# Antibody substitutions against a Spiroplasma tRNA deaminase

The target is tRNA(adenine(34)) deaminase from an unclassified Spiroplasma, possibly one domain of it.

Target: MDYFKELYNLLDNCDKSQDIPVSALLVNSNSEIVAKSYNTRKLNNNISEHAEINVINELISNISYQNLSEYTLYTTLKPCTMCTGAIEQVKIRKVFYYVENKFNTYESPNIEYIHLRNEKNIDLYVKKLQNCFKKLR

Starting Fv, with heavy chain (HC) and light chain (LC) each numbered sequentially: VH: QVQLVQSGAEVKKPGASVKVSCKASGYTFGAHAISWVRQAPGQGLEWMGWIIDQYVLTNYAQKLQGRVTMTTDTSTSTAYMELRSLRSDDTAVYYCARAGKKRGFRLDLWGRGTLVTVSS VL: DIQMTQSPSSVSASVGDRVTITCRASQGIDDYLAWYQQKPGKAPKLLIYAADNLQSGVPSRFSGSGSGTDFTLTISSLQPEDFATYYCQQLDDMPFTFGGGTKVEIK

Predicted complex (target, then binder):
């Protein structure tokens, strides 16, 4: 299962609304992708619609259960403080990410953060991110 | 006052290293990339690379890969460029410049430059 | 690397003249092109971004045009303070390369 390929393929969904390209996956204990989403903050004019919150809400809606401690979050950009709060609330304990974001300074002591340092994947994602910023009016 | 203030001129021997500083003031430092551009005497401009403090990202021109390191100190709003294994053809004025956040990363604010002279 | 070919390398002109400088990219760069002015002993100054947008504080006698591979900087009526070297820079793909420069000199 190539989690980065799935994350990368979602990013184009952010283009129409000029949302910052961020995507997220939830993975179960069998390493299966069970939910996936992307940033829709500008699309729906809702400040809480970050990729991480969207994917959490998608899974909760599908399974009608809010304890996600057996699930792992993968995201392209490190979660912000708001999203970290949501992640804690549903008891996700492991978060994988590709690109750092220093403007989100809070790290939860209850979450293990794993920075995926695959250079090829980071380069591909960074190009999407920079391309979005390049096009902003 | 929005400005980039660079460290002073340096004279180095071949094989040494130089580290040039670029202190930003008057704007939110980490949100903009800082580019480094050099200009040899009587020559044109050469883009060396950049650093984006917010995302901890660097990209270097391929010809300089392995010899250059760009870093930041967020607490002092300062960017650094270190060039190692200096050669005489590294003699140049080294500029830091802020990349704009919109419409193609144009270099809208420049430091005054730092002359680095490499002579045996 | 995207190569930027700037022409002419120099031009002699008089105050009041119309001056045209061109840049050609080795591949399409859409409108991701900036123009800079540099006077001796000074840092470059941004004039034009995104091919045809005038930077704040730059006189309206400066204008830019083009997209794709061919770009032009025009000074409609040259002033004494415009004698300088002008550079284009592509901002489409790294490394963000500059043209070789055009020196505008007094005739």

Nothing here was tested at the bench: all structures and effects on binding are predictions.

## The HC loops and CDR-L3

The first mutant combines HC Y55E in CDR-H2 with HC G104S in CDR-H3. Neither original residue has assignable contacts, because the starting design cannot be placed reliably on the target. The mutant is predicted to bind more weakly. Its placement is just as uncertain, so contacts offer no explanation, and the starting design remains the current lead.

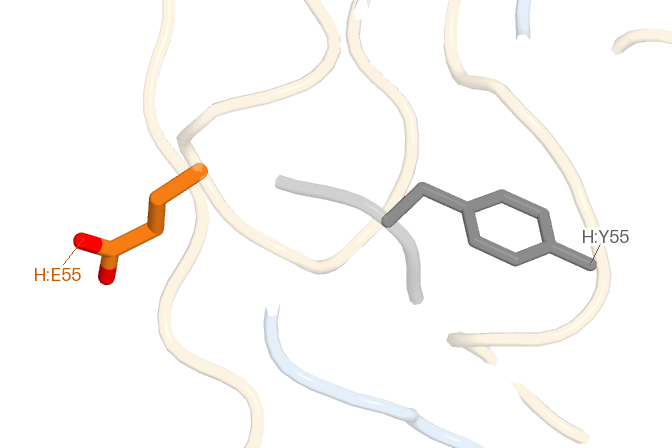
HC Y55E, overlaid on the new pose, with the old side chain gray and the new one orange; target residues, blue in close-ups, are too distant to appear. Only one of the repeated predictions is pictured each time, with dashes for its possible hydrogen bonds; the discussion ignores those that don't recur across predictions.

HC R103G removes a long, charged side chain from CDR-H3, again with no known partner. Computed binding goes up, and this becomes the current lead. Gly103 forms a backbone-to-backbone hydrogen bond with target Leu136. Losing arginine may ease the approach to a target segment that is itself rich in positive charge.

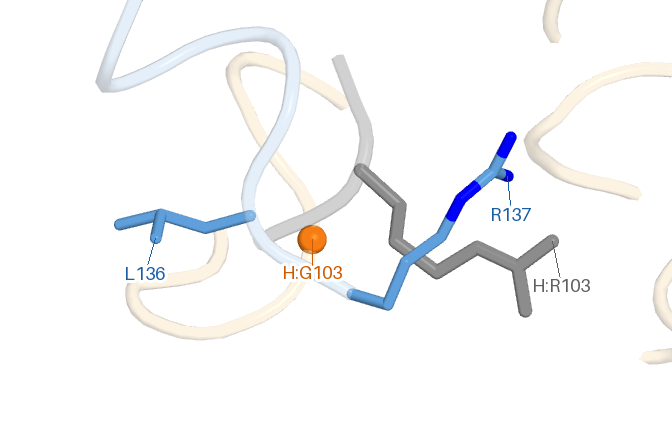
HC R103G with target Leu136 and Arg137.

HC G103E changes that hydrogen-bonding residue, alongside LC M94T in CDR-L3, where methionine rests against target Gln130. The pair ranks far better and is carried forward. Glu103 only grazes target Leu136, and Thr94 only grazes target Gln130. Elsewhere, HC Trp50 now packs against target Val126, and both HC Trp50 and HC Asn59 hydrogen-bond to target Gln130. The smaller threonine may make room for this network, but the two substitutions cannot be separated here.

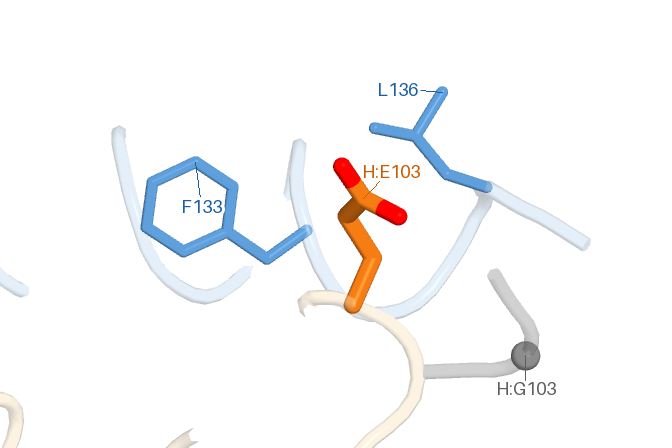
HC G103E with target Phe133 and Leu136.

## Around target Phe133 and Lys134

HC I52R replaces a CDR-H2 isoleucine lying against target Phe133, while LC L91A shortens a CDR-L3 leucine that brushes target Lys134. This mutant is predicted to bind far worse and is dropped. It has no dependable pose. Placing a charge at a hydrophobic contact is a plausible cause, though trimming the leucine could also contribute.

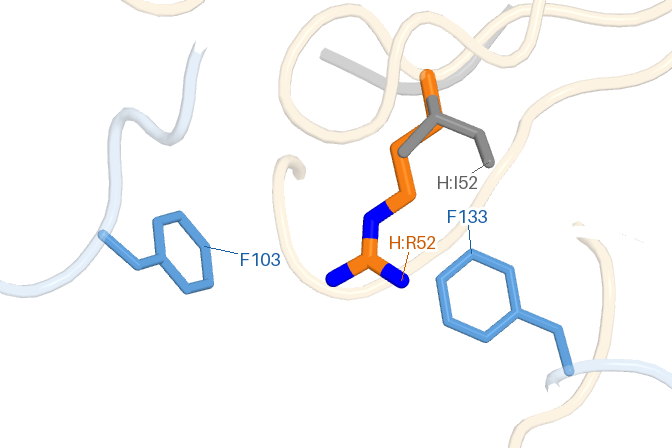
HC I52R, overlaid on the earlier pose, with target Phe103 and Phe133.

HC K101M and HC R106E replace two basic CDR-H3 residues, neither of which touches the target consistently. The mutant is predicted to bind more tightly and becomes the current lead. Met101 packs against target Phe133, Glu106 has no lasting partner, and LC Tyr32 and LC Ala50 gain contact with target Arg137. Methionine's flexible, nonpolar chain suits an aromatic neighbor, and a less positive loop may suit the target's basic residues. Either effect could account for the gain.

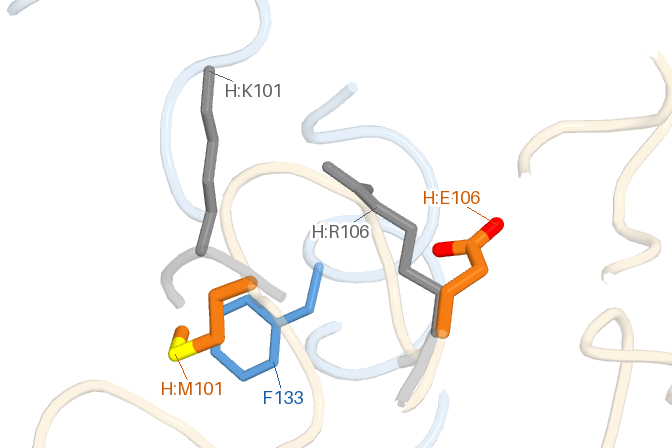
HC K101M and HC R106E with target Phe133.

Next, HC I52F enlarges the isoleucine on target Phe133. It comes with HC G104R, at a glycine that skims target Phe133, Lys134, Leu136 and Arg137. Computed binding goes down sharply, and the current lead stays. Phe52 still meets target Phe133, but Arg104 makes only light contacts, and target Arg137 loses touch with this position and with LC Tyr32 and LC Ala50. Crowding or charge repulsion from the new arginine could explain this, although Phe52 may share the blame.

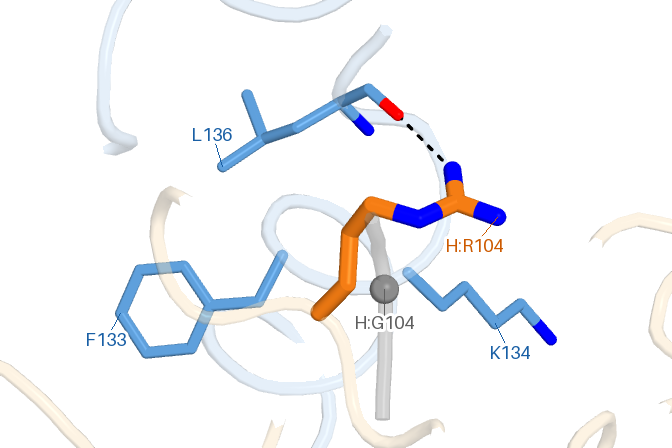
HC G104R with target Phe133, Lys134 and Leu136.

HC F105I alters a CDR-H3 ring that spans target Gln130, Phe133 and Lys134 along one helix face. On its own, it ranks far worse. Ile105 keeps the latter two contacts but loses target Gln130. HC Trp50 also loses its packing on target Val126 and its hydrogen bond to Gln130, and LC Phe96 parts from Gln130. The broad ring apparently supports its neighbors in a way a branched side chain cannot.

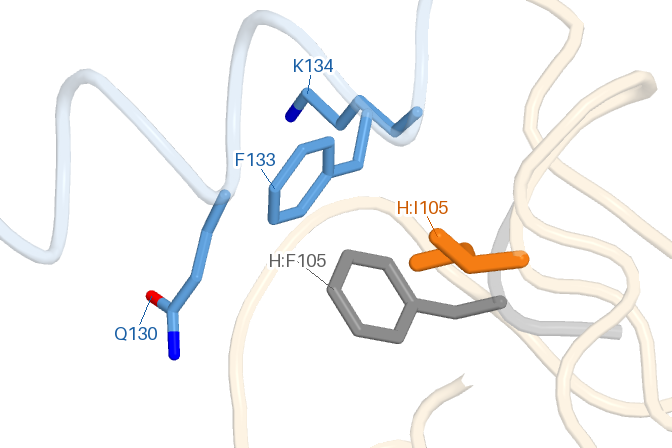
HC F105I with target Gln130, Phe133 and Lys134.

## The target's loops and helix face

HC Y55E returns, now paired with LC F96Q in CDR-L3. In the current lead, Tyr55 nestles among target Leu77, Val99, Asn101 and Phe133, while Phe96 lies against target Gln130. The mutant is predicted to bind far more weakly and is set aside. No reliable pose remains. Glutamate seems a poor match for the tyrosine's largely nonpolar surroundings, but two aromatic rings are removed together, so neither loss can be singled out.

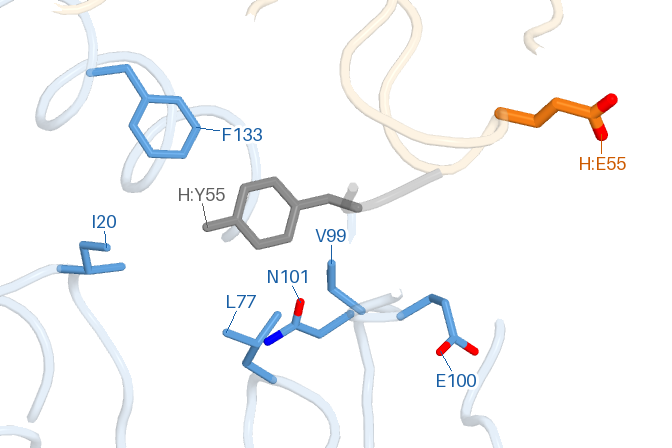
HC Y55E, overlaid on the earlier pose, with target Ile20, Leu77, Val99, Glu100, Asn101 and Phe133.

HC E103G restores glycine where glutamate, in the current lead, makes a backbone hydrogen bond with target Leu136. This mutant ranks better and is kept. Gly103 merely brushes target Leu136 and Arg137, so the contacts do not explain the gain. Glutamate is evidently dispensable here, which suggests that LC M94T drove the earlier joint improvement, although the background has changed since.

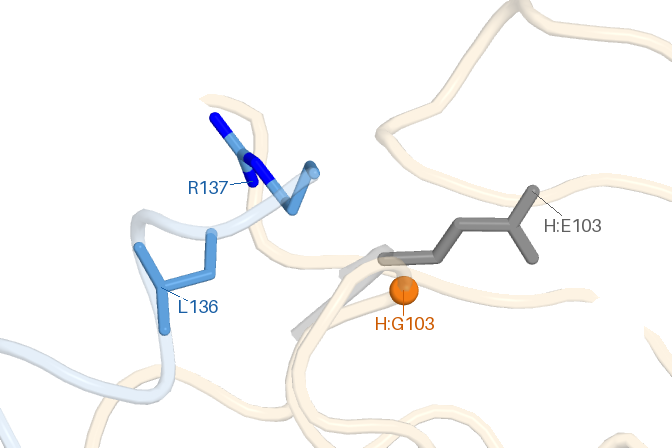
HC E103G with target Leu136 and Arg137.

HC G103W puts the largest side chain at that same site, on the fringe of target Leu136 and Arg137. Computed binding is about unchanged, and glycine stays. The pose shifts: Trp103 packs against target Val126, Leu129 and Phe133, and HC Met101, Lys102 and Phe105 find new partners. Meanwhile HC Trp50 leaves target Gln130, and HC Ile52 leaves target Phe133. The gains and losses appear to cancel.

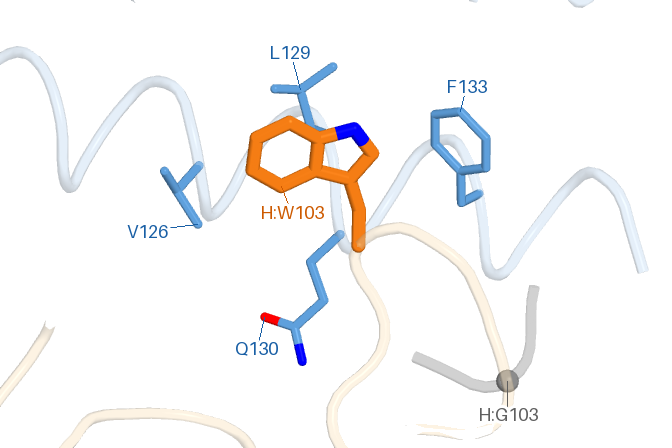
HC G103W with target Val126, Leu129, Gln130 and Phe133.

In CDR-H2, HC L57W enlarges a leucine that bridges target Val99 and Val126. The result is predicted to bind far worse. Trp57 touches target Val126 and Gln130 but no longer Val99. HC Trp50 loses its Val126 packing and Gln130 hydrogen bond, and HC Ile52 loses target Phe133. The indole probably overfills the space and displaces its neighbors.

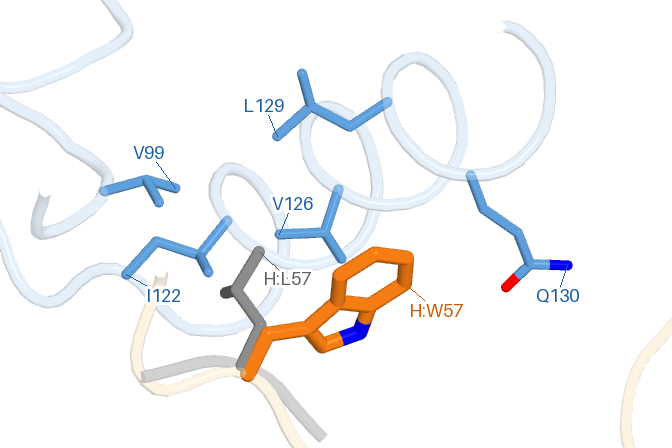
HC L57W with target Val99, Ile122, Val126, Leu129 and Gln130.

HC F105M revisits the phenylalanine across target Gln130, Phe133 and Lys134. Computed binding goes down steeply, so phenylalanine stays. Met105 retains only a faint contact with target Phe133. Together with the isoleucine mutant, this suggests that hydrophobicity alone is insufficient and that the ring's flat shape matters.

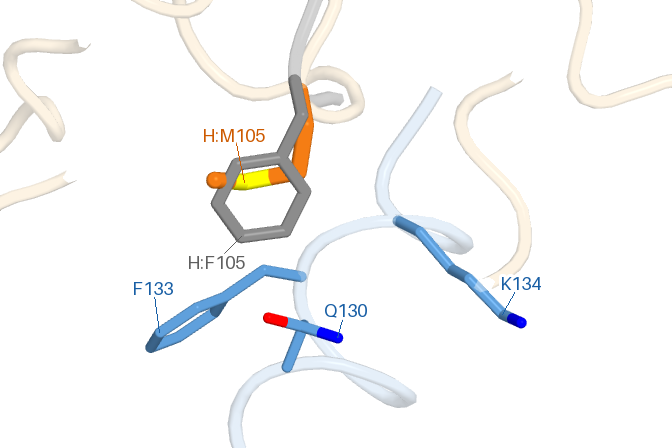
HC F105M with target Gln130, Phe133 and Lys134.

## Target Gln130 and the C-terminus

HC G103A adds a methyl group to the glycine beside target Leu136 and Arg137. It ranks about the same, leaving the current lead in place. Ala103 makes the same glancing contacts, so glycine's special flexibility seems unnecessary. The neutral residues tried here perform alike, while both charged ones ranked worse than glycine.

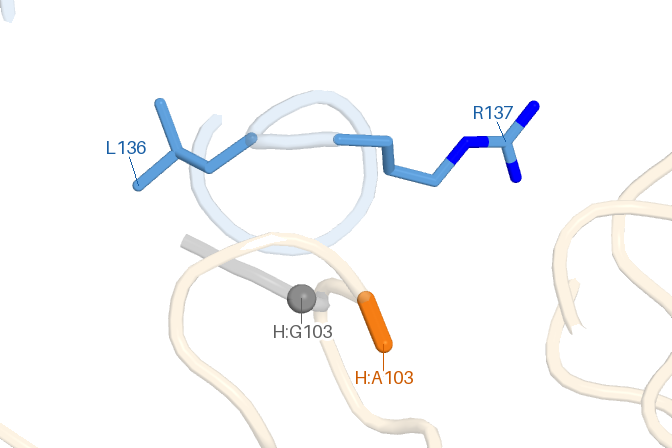
HC G103A with target Leu136 and Arg137.

LC F96W enlarges the ring resting on target Gln130. The mutant is predicted to bind about as well and is not adopted. Trp96 preserves that packing, while the salt bridge between LC Asp93 and target Lys127 disappears. Either aromatic residue seems to fit, with no net benefit from the extra size.

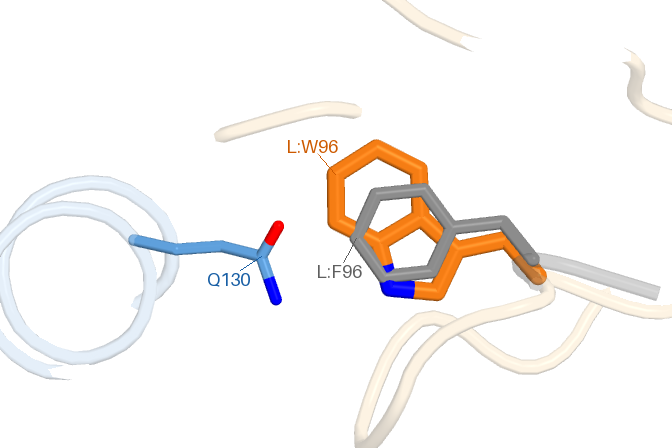
LC F96W with target Gln130.

HC N59D puts a charge on the CDR-H2 asparagine that hydrogen-bonds to target Gln130. HC G104L adds bulk at the glycine skimming target Phe133, Lys134, Leu136 and Arg137. Together they rank far worse. Asp59 has no persistent contact, and Leu104 packs only against target Arg137. HC Trp50 again loses its Val126 packing and Gln130 hydrogen bond, and HC Ile52 loses target Phe133. Aspartate lacks asparagine's side-chain hydrogen-bond donor, and leucine may crowd the loop; either could be responsible.

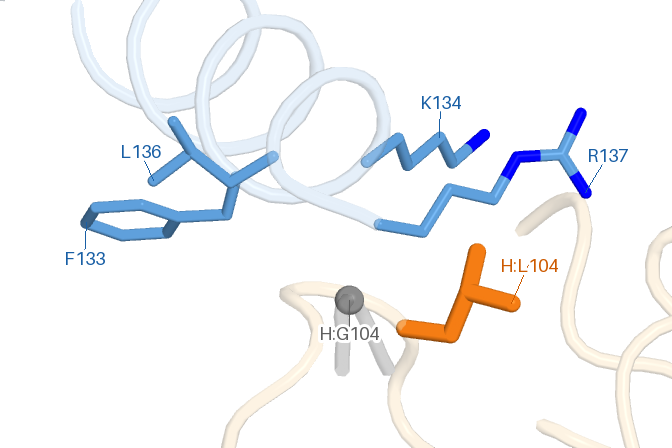
HC G104L with target Phe133, Lys134, Leu136 and Arg137.

## The whole interface

The best design carries HC K101M, HC R103G, HC R106E and LC M94T. It is predicted to bind far better than the starting design, with a confidently modelled interface.

Final Fv: VH: QVQLVQSGAEVKKPGASVKVSCKASGYTFGAHAISWVRQAPGQGLEWMGWIIDQYVLTNYAQKLQGRVTMTTDTSTSTAYMELRSLRSDDTAVYYCARAGMKGGFELDLWGRGTLVTVSS VL: DIQMTQSPSSVSASVGDRVTITCRASQGIDDYLAWYQQKPGKAPKLLIYAADNLQSGVPSRFSGSGSGTDFTLTISSLQPEDFATYYCQQLDDTPFTFGGGTKVEIK

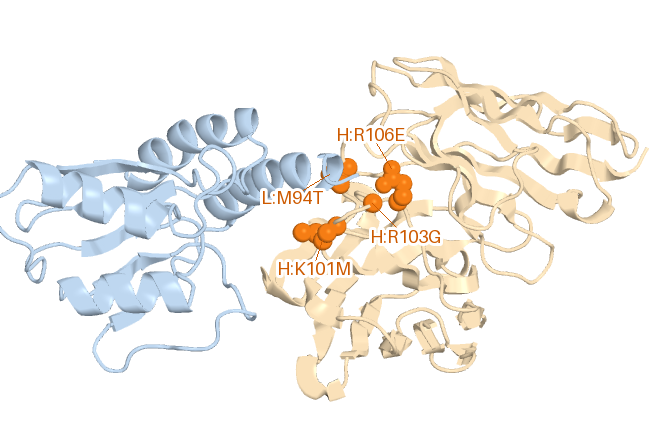
The final complex, with the target pale blue, the binder pale orange and the side chains that differ from the start as orange spheres.

The predictions favor a close nonpolar fit around target Phe133, supplied by HC Ile52, Tyr55, Met101 and Phe105. The clearest preferences, from single substitutions, are phenylalanine at HC 105 and leucine over tryptophan at HC 57, between target Val99 and Val126. Target Gln130 takes hydrogen bonds from HC Trp50 and Asn59, plus packing from an aromatic residue at LC 96.

Acidic residues meet the target's positive charges: HC Asp53 pairs with target Lys102, and LC Asp31, Asp92 and Asp93 with target Arg137, Lys134 and Lys127, respectively. These positions were never varied, so their individual value is untested.

The predictions also favor a neutral residue at HC 103 and a less positive CDR-H3 overall. With the caveat that the evidence comes from paired substitutions, they favor threonine at LC 94 and glycine at HC 104, and argue against charge at HC 52, 55 and 59. Avoid substitutions that pull HC Trp50 away from target Gln130 without supplying compensating contacts.